Reading a minibinder interface on a Streptomyces I36 protein

The target is a peptidase inhibitor family I36 protein from Streptomyces, possibly a single domain of it: MKDKMIISKRAVQTAVAVACAVFGLAGPASASTAGANACTSGNSCASISGLTGHAAANNNGADCAYKNLCLYTGTNYTGTRYDLYSCKTYYLLKWYGNGSYVNNETANAVANYYDENGGYLHSDVPGMKSGQMDYSPVWSVRNC

The starting design is a 77-residue minibinder: MSFDEQLEEFDDYVIKMFFKFEDGTATEEEKKEFVERYQKFMKKLKKEVKKDGEYEAIYERKTRDFKVLLRVMEENQ

Co-folded model of the target and the binder:
Amino acid sequence: MKDKMIISKRAVQTAVAVACAVFGLAGPASASTAGANACTSGNSCASISGLTGHAAANNNGADCAYKNLCLYTGTNYTGTRYDLYSCKTYYLLKWYGNGSYVNNETANAVANYYDENGGYLHSDVPGMKSGQMDYSPVWSVRNC
Amino acid sequence: MSFDEQLEEFDDYVIKMFFKFEDGTATEEEKKEFVERYQKFMKKLKKEVKKDGEYEAIYERKTRDFKVLLRVMEENQ
């Protein structure tokens, strides 16, 4: 009696799992929602003006080419990578959460990060990187 | 169209105009339209905040976004 009940419970669980596999067609479709691009949190809609983003290679920031400051929308050098090559002030739009950076700039460069009022927040120099950077207070970055 | 879908379309428009302000390709008429459209959207969003307080954070973020874009627009006149 005990073994029959155990087998029946496992068979029911297997049948439920098989039914979920048969309905696996709903998996990708059920993941799509109307609110996904509402830009409500994090860095999903983040942009840096004048720059086209690139899919991060997910290789711990090794995809940040020499002479660039690289800002990543994801932590640990993931998400979208923006390559800040030219010496200027870049404005950040819709950076609401944590991301990361790699400073692979030339010697003597300094990247400075500023808030809404031009107040200093953070600096990094060639050879520095961080897998976690809070971009929520950052309005602009000057990479030189 | 749902309000969340309107948010999505509005964000796409804002990002497009951000690029145009930075590369100097926005016309004076596009700049004027941008300001007017943004202000109208913020009024609509404020009404939605009264209905559902979860939109409060979105309102604050869109307020910040507007200030960023106005600064970029002025710097690239």

The site combines the target's strand residues Y91 and W139, loops bearing S47 to G50, L93 to Y96, E116 and S136 to V138, and helical residues C39 and T40. The binder meets it with helices 1 and 3. Every structure here is a model, and every verdict on binding comes from a prediction of the interface, not a measurement. Each step makes substitutions in the parent sequence, meaning the best binder so far, and is compared with it.

1. What does I15→T/E22→K do in helix 1? The variant ranks far lower and is set aside. In the parent, I15 rests against target K94, and E22 against target S49 and G50. The variant cannot be placed reliably, so its contacts are unknown. A smaller hydrophobic surface or the reversed charge could be responsible.

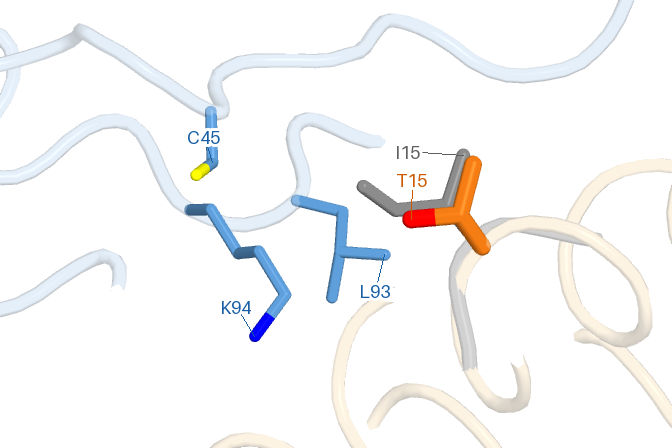
I15→T overlaid on the parent's pose near target C45, L93 and K94, with the old side chain gray, the new one orange and target residues blue. Here and below, any dashes link polar atoms that lie close in one sampled model; only those that persist from model to model count as bonds in the text.

2. How does F18→Y/R71→K fare? It ranks much worse, with no dependable docking. Binder F18 lies against target S47, I48, S49 and L93, where an added hydroxyl may be hard to fit. R71 touches target Y91 and W139 and hydrogen-bonds to the backbone of E116. Lysine keeps the charge but lacks arginine's flat, hydrogen-bonding guanidinium group. Either change could matter.

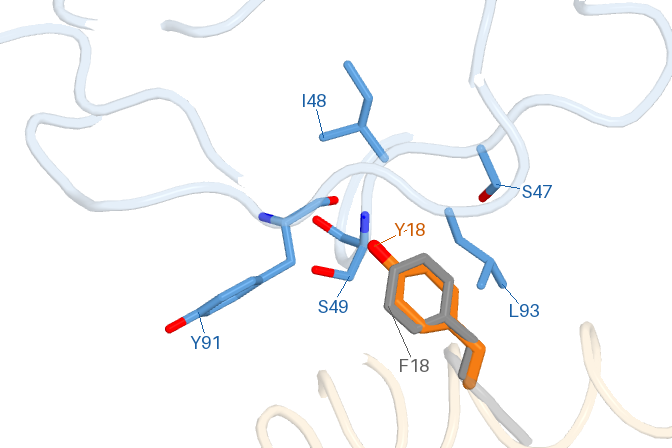
F18→Y on the parent's pose, among target S47, I48, S49, Y91 and L93.

3. What follows from D11→N/R64→Q? The design ranks far lower, and its placement is uncertain. Binder D11 forms a salt bridge with target K94, while R64 lies on target W139 and hydrogen-bonds to the backbone of S136 and V138. Both replacements are neutral amides, and their effects cannot be separated here.

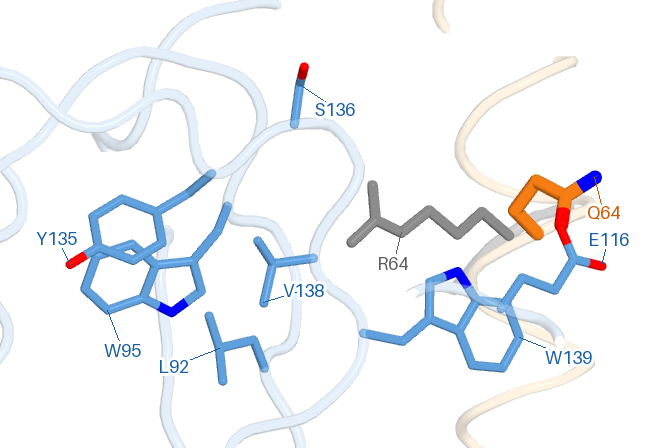
R64→Q on the parent's pose, near target S136, V138 and W139.

4. And D11→N/R71→H? This pair ranks lower, so the parent stays. N11 only grazes target C39 and K94, without the salt bridge, and binder D65 loses its close packing with K94. H71 still meets target Y91 and W139, but hydrogen-bonds to Y91 instead of the E116 backbone. A looser hold on K94 is a plausible cause, though not an isolated one.

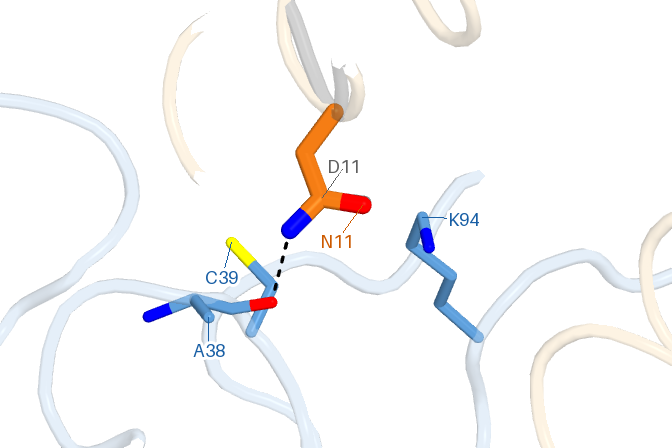
D11→N beside target A38, C39 and K94, with the parent overlaid on the new pose.

5. Where does V14→I/A57→K land? It ranks higher and becomes the parent sequence. V14 hardly reaches target L93 and K94, whereas the larger isoleucine settles against L93. Binder F19 also gains contact with target G50. Position 57 has no lasting contact before or after, so the added hydrophobic packing is the likelier explanation, although the substitutions are only tested together.

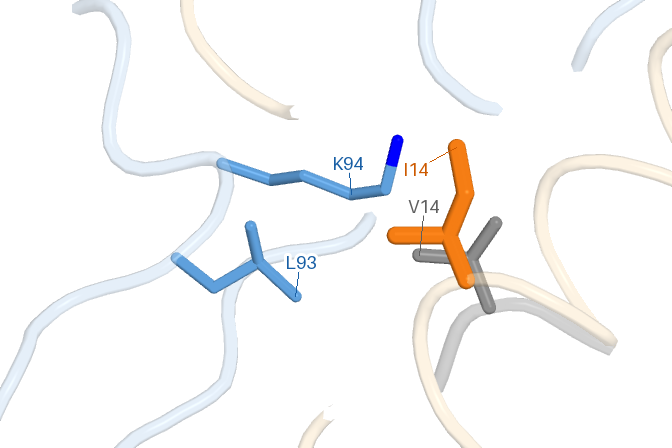
V14→I next to target L93 and K94.

6. What is the effect of D4→T/R64→F? The result ranks far worse, and the model finds no reliable fit. Binder D4 only brushes target N37. Phenylalanine cannot make R64's hydrogen bonds to the backbone of target S136 and V138, but this pair does not show which substitution is costly.

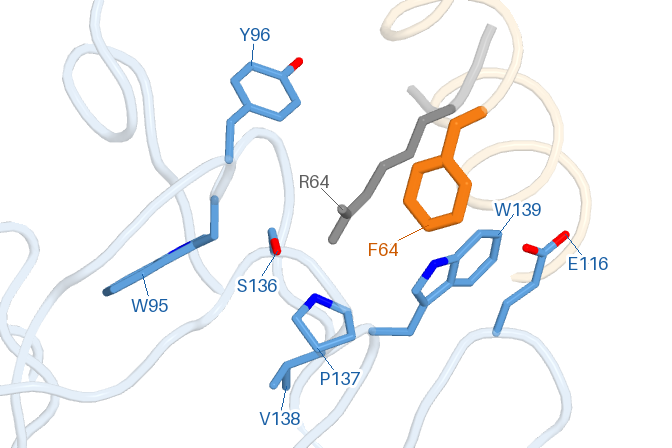
R64→F on the parent's pose, near target E116, S136, V138 and W139.

7. How does D11→T/E75→W compare? It ranks much lower, again without a trustworthy placement. Threonine cannot replace D11's salt bridge to target K94. Tryptophan puts a bulky ring where E75 touches target Y91 and accepts a hydrogen bond from it. Polar contacts at both ends of the site are probably disturbed.

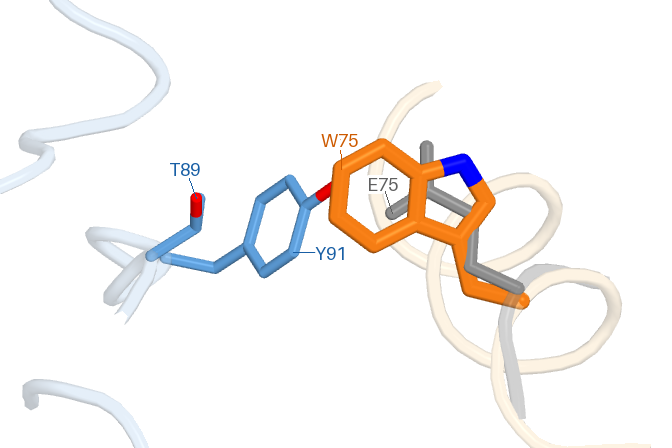
E75→W on the parent's pose, beside target T89 and Y91.

8. What comes of F19→L/R61→N? A far lower rank. L19 gives up F19's contact with target G50. N61 keeps R61's hydrogen bond to the backbone of target T40 and its contact with Y96. The binder repositions, and its R64 gains a hydrogen bond to the backbone of target W95. These modest changes do not explain so large a drop.

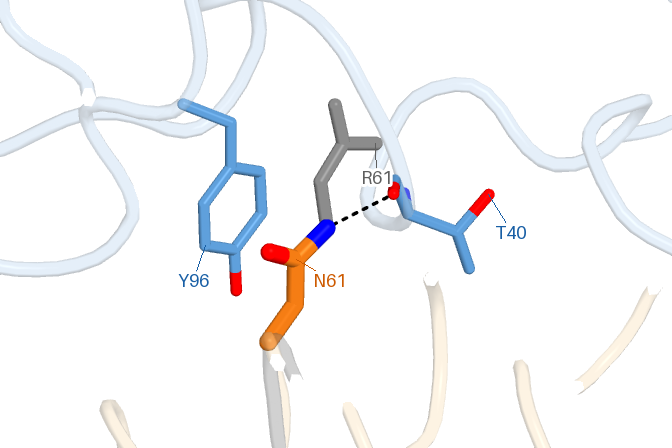
R61→N near target T40 and Y96, with the parent overlaid on the new pose.

9. What happens with D4→L/V68→R? It ranks much worse. L4 loses a faint contact with target N37. R68 touches target L93 and W139 as valine does, but the binder moves, and its D11, I14 and F19 lose their packing with target C39, L93 and G50, respectively. A long, charged side chain in this hydrophobic spot may lever helix 1 away.

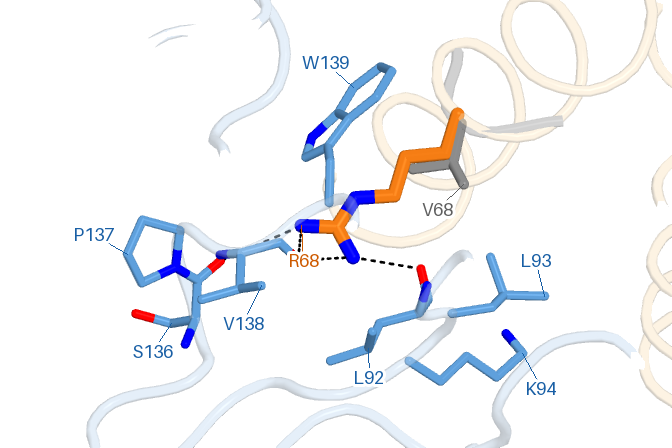
V68→R among target L93, K94 and W139, with the parent overlaid on the new pose.

10. How does F19→N/K62→D do? The pair ranks far below the parent. Binder K62 sits near the like charge of target K94, and D62 turns that into a salt bridge. However, N19 loses contact with target G50, the binder sits differently, and I14 leaves target L93. A new salt bridge does not guarantee a better predicted interface.

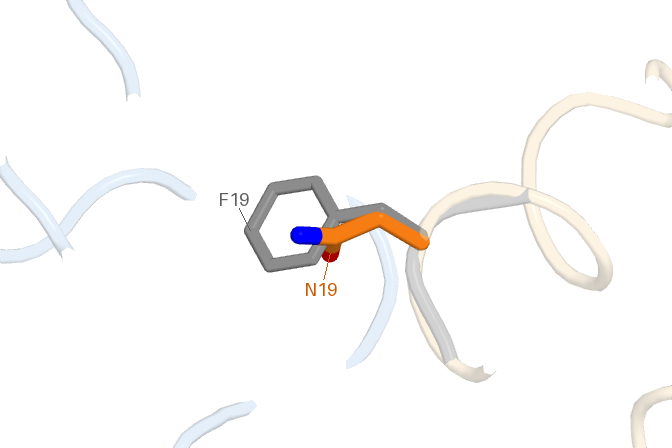
F19→N with the parent overlaid on the new pose and no target residue near enough to draw.

11. What does D65→G do alone? It ranks far lower, and no convincing complex emerges. Binder D65 lies against target L93 and K94, forms a salt bridge with K94 and hydrogen-bonds to Y96. Glycine offers none of this and tends to destabilize helices. The loss belongs to this position, probably through both effects.

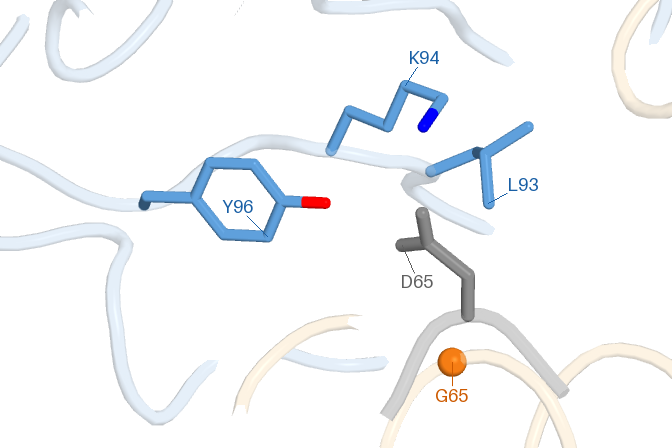
D65→G on the parent's pose, beside target L93, K94 and Y96.

12. What about V72→F/E75→Q in helix 3? This design ranks much worse and cannot be docked with confidence. Both parent residues touch target Y91, and E75 also hydrogen-bonds to it. Phenylalanine may crowd the tyrosine, while neutral glutamine may be a weaker partner for its hydroxyl.

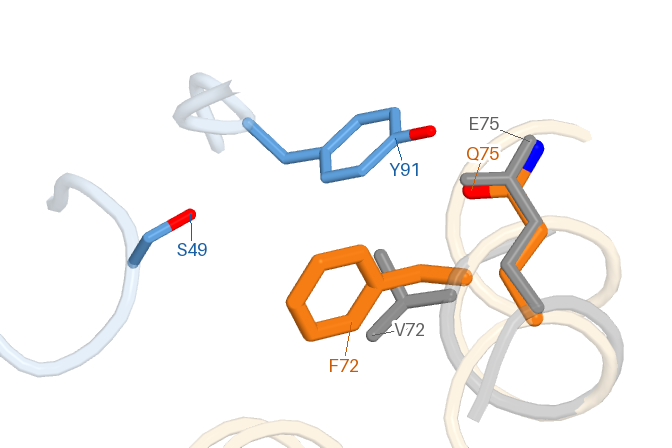
V72→F/E75→Q on the parent's pose, near target S49 and Y91.

13. How does K62→L fare alone? It ranks better and is carried forward. Leucine makes only glancing contact with target K94, and the binder adjusts its position. The gain probably comes from removing a positive charge next to K94. Aspartate also removes it in step 10, but the accompanying F19→N prevents a clean comparison.

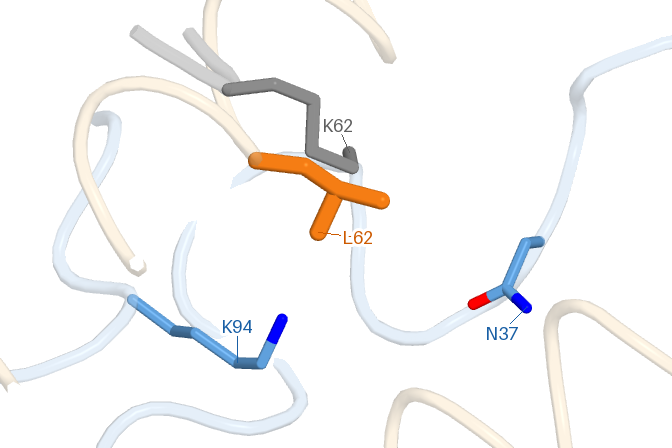
K62→L near target N37 and K94.

14. What does F19→V/E22→S bring? The variant ranks higher and takes over as parent. V19 no longer reaches target G50. S22 keeps contact with target S49 but drops the salt bridge that E22 makes with target K88 in this parent. The binder shifts, and R71 comes off target Y91. These losses do not explain the gain, but they show that position 19's contact, also lost in steps 8 and 10, is dispensable here.

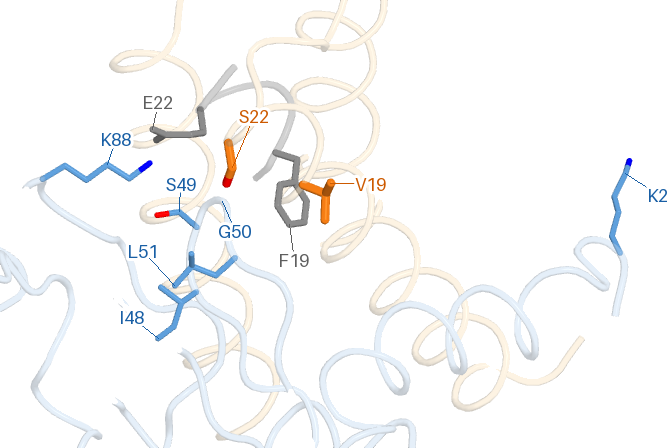
F19→V/E22→S near target S49, G50, L51 and K88.

15. Where does K67→M/L69→Y stand? It ranks far lower. M67 still lies on target W139 but cannot keep K67's salt bridge to target E116. Y69 touches target L93 as leucine does, yet the binder is displaced and I14 loses L93. The missing charge, the extra bulk or both may be at fault.

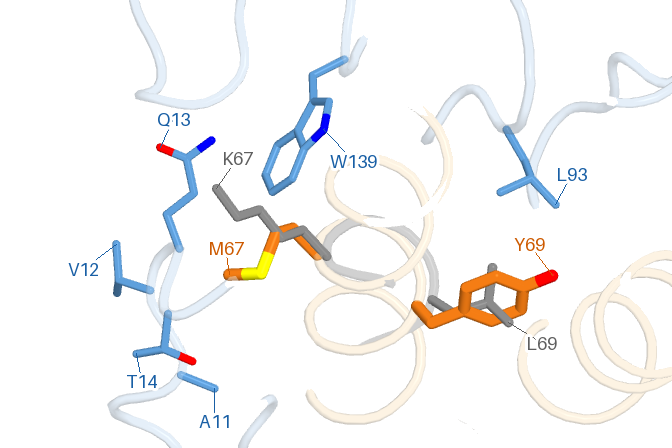
K67→M/L69→Y near target L93 and W139, with the parent overlaid on the new pose.

16. What is the outcome of L7→V/I14→T? It ranks about level, and the parent is kept. Position 7 skims target N37 either way, and T14 largely lets go of target L93. Meanwhile binder D11 and R71 gain packing with target K94 and Y91, and R64 hydrogen-bonds to the backbone of target W95. Those gains may offset the loss.

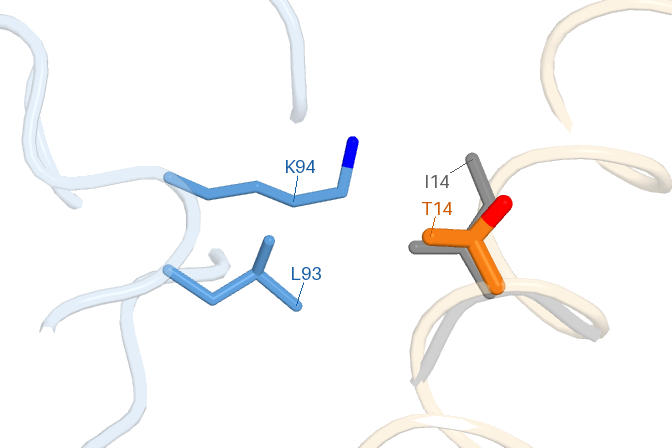
I14→T next to target L93 and K94.

17. What does E8→D do? The rank is essentially unchanged, so the substitution is not adopted. E8 has no persistent target contact, and D8 only brushes target G35 and N37. Binder L7 and I14 gain contacts with target T40 and K94, with no evident benefit. This peripheral position seems to tolerate the shorter acid.

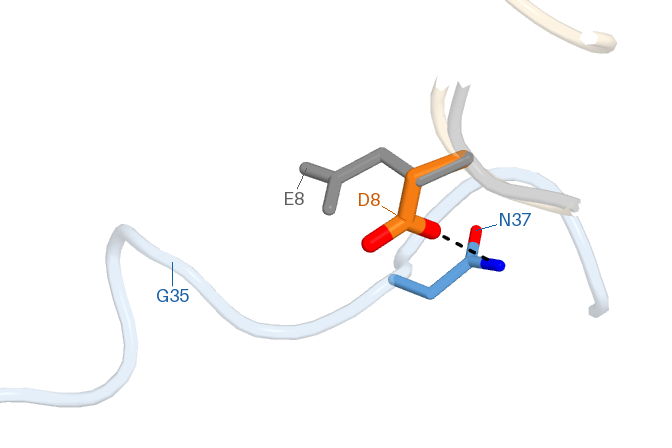
E8→D near target G35 and N37, with the parent overlaid on the new pose.

18. How does R64→F do by itself? It ranks on a par with the parent, which stays. F64 trades hydrogen bonds to the backbone of target S136 and V138 for packing against E116, while keeping W139. Binder R71 loses its hydrogen bond to target E116 and D65 its packing with K94, but L7, E8 and I14 gain contacts. Arginine is therefore replaceable here, and the drop in step 6 may reflect D4→T or the earlier parent.

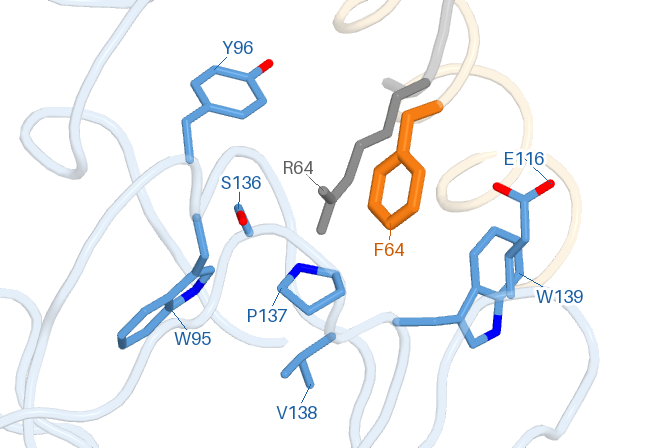
R64→F among target E116, S136, V138 and W139.

19. What results from E9→N/I15→A? The two designs rank much the same, and the parent remains. Position 9 stays clear of the target, A15 loses a faint touch on target C45, and I14 slips off target L93. In this parent, neither substituted side chain appears to contribute much.

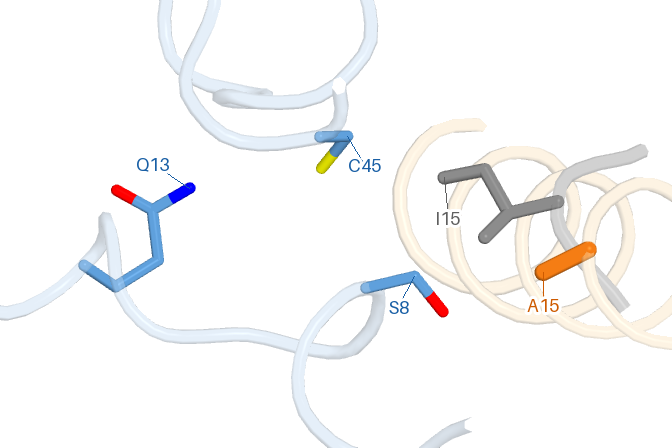
I15→A near target S8, Q13 and C45.

The best design comes from step 14 and carries V14→I/F19→V/E22→S/A57→K/K62→L. It ranks far higher than the start, with a confidently predicted interface: MSFDEQLEEFDDYIIKMFVKFSDGTATEEEKKEFVERYQKFMKKLKKEVKKDGEYEKIYERLTRDFKVLLRVMEENQ

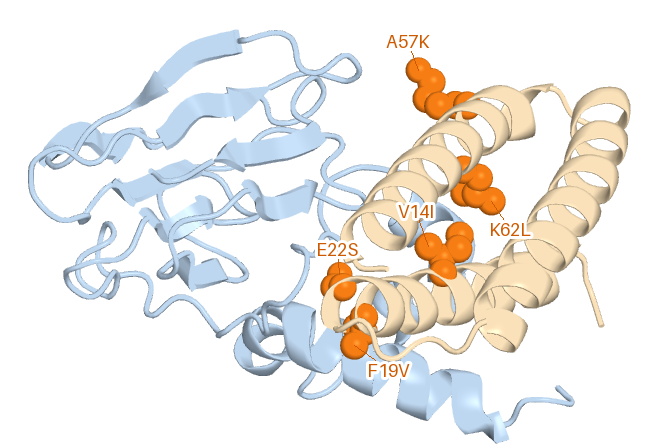
The final complex, with the target pale blue, the binder pale orange and side chains that differ from the start as orange spheres.

The predictions favor acidic binder residues around target K94: D65, which also hydrogen-bonds to Y96, and probably D11. Nearby, position 62 does better as leucine than as lysine. Target L93 is covered by binder F18, L69 and I14, though the last contact can lapse without clear cost. At target W139, the favored arrangement is a compact hydrophobic V68, with K67 and R71 reaching target E116 and either arginine or phenylalanine at 64. Binder V72 and E75 supply a small hydrophobe and a hydrogen-bond acceptor for target Y91, while I58 and R61 meet target T40. At the edge, the smaller V19 and S22 are favored as a pair.

The predictions argue against glycine at 65 and a positive charge at 62. They also caution against extra bulk at 18, 68, 69, 72 and 75, and against removing the charges at 11, 67 and 75, although this evidence comes from paired substitutions.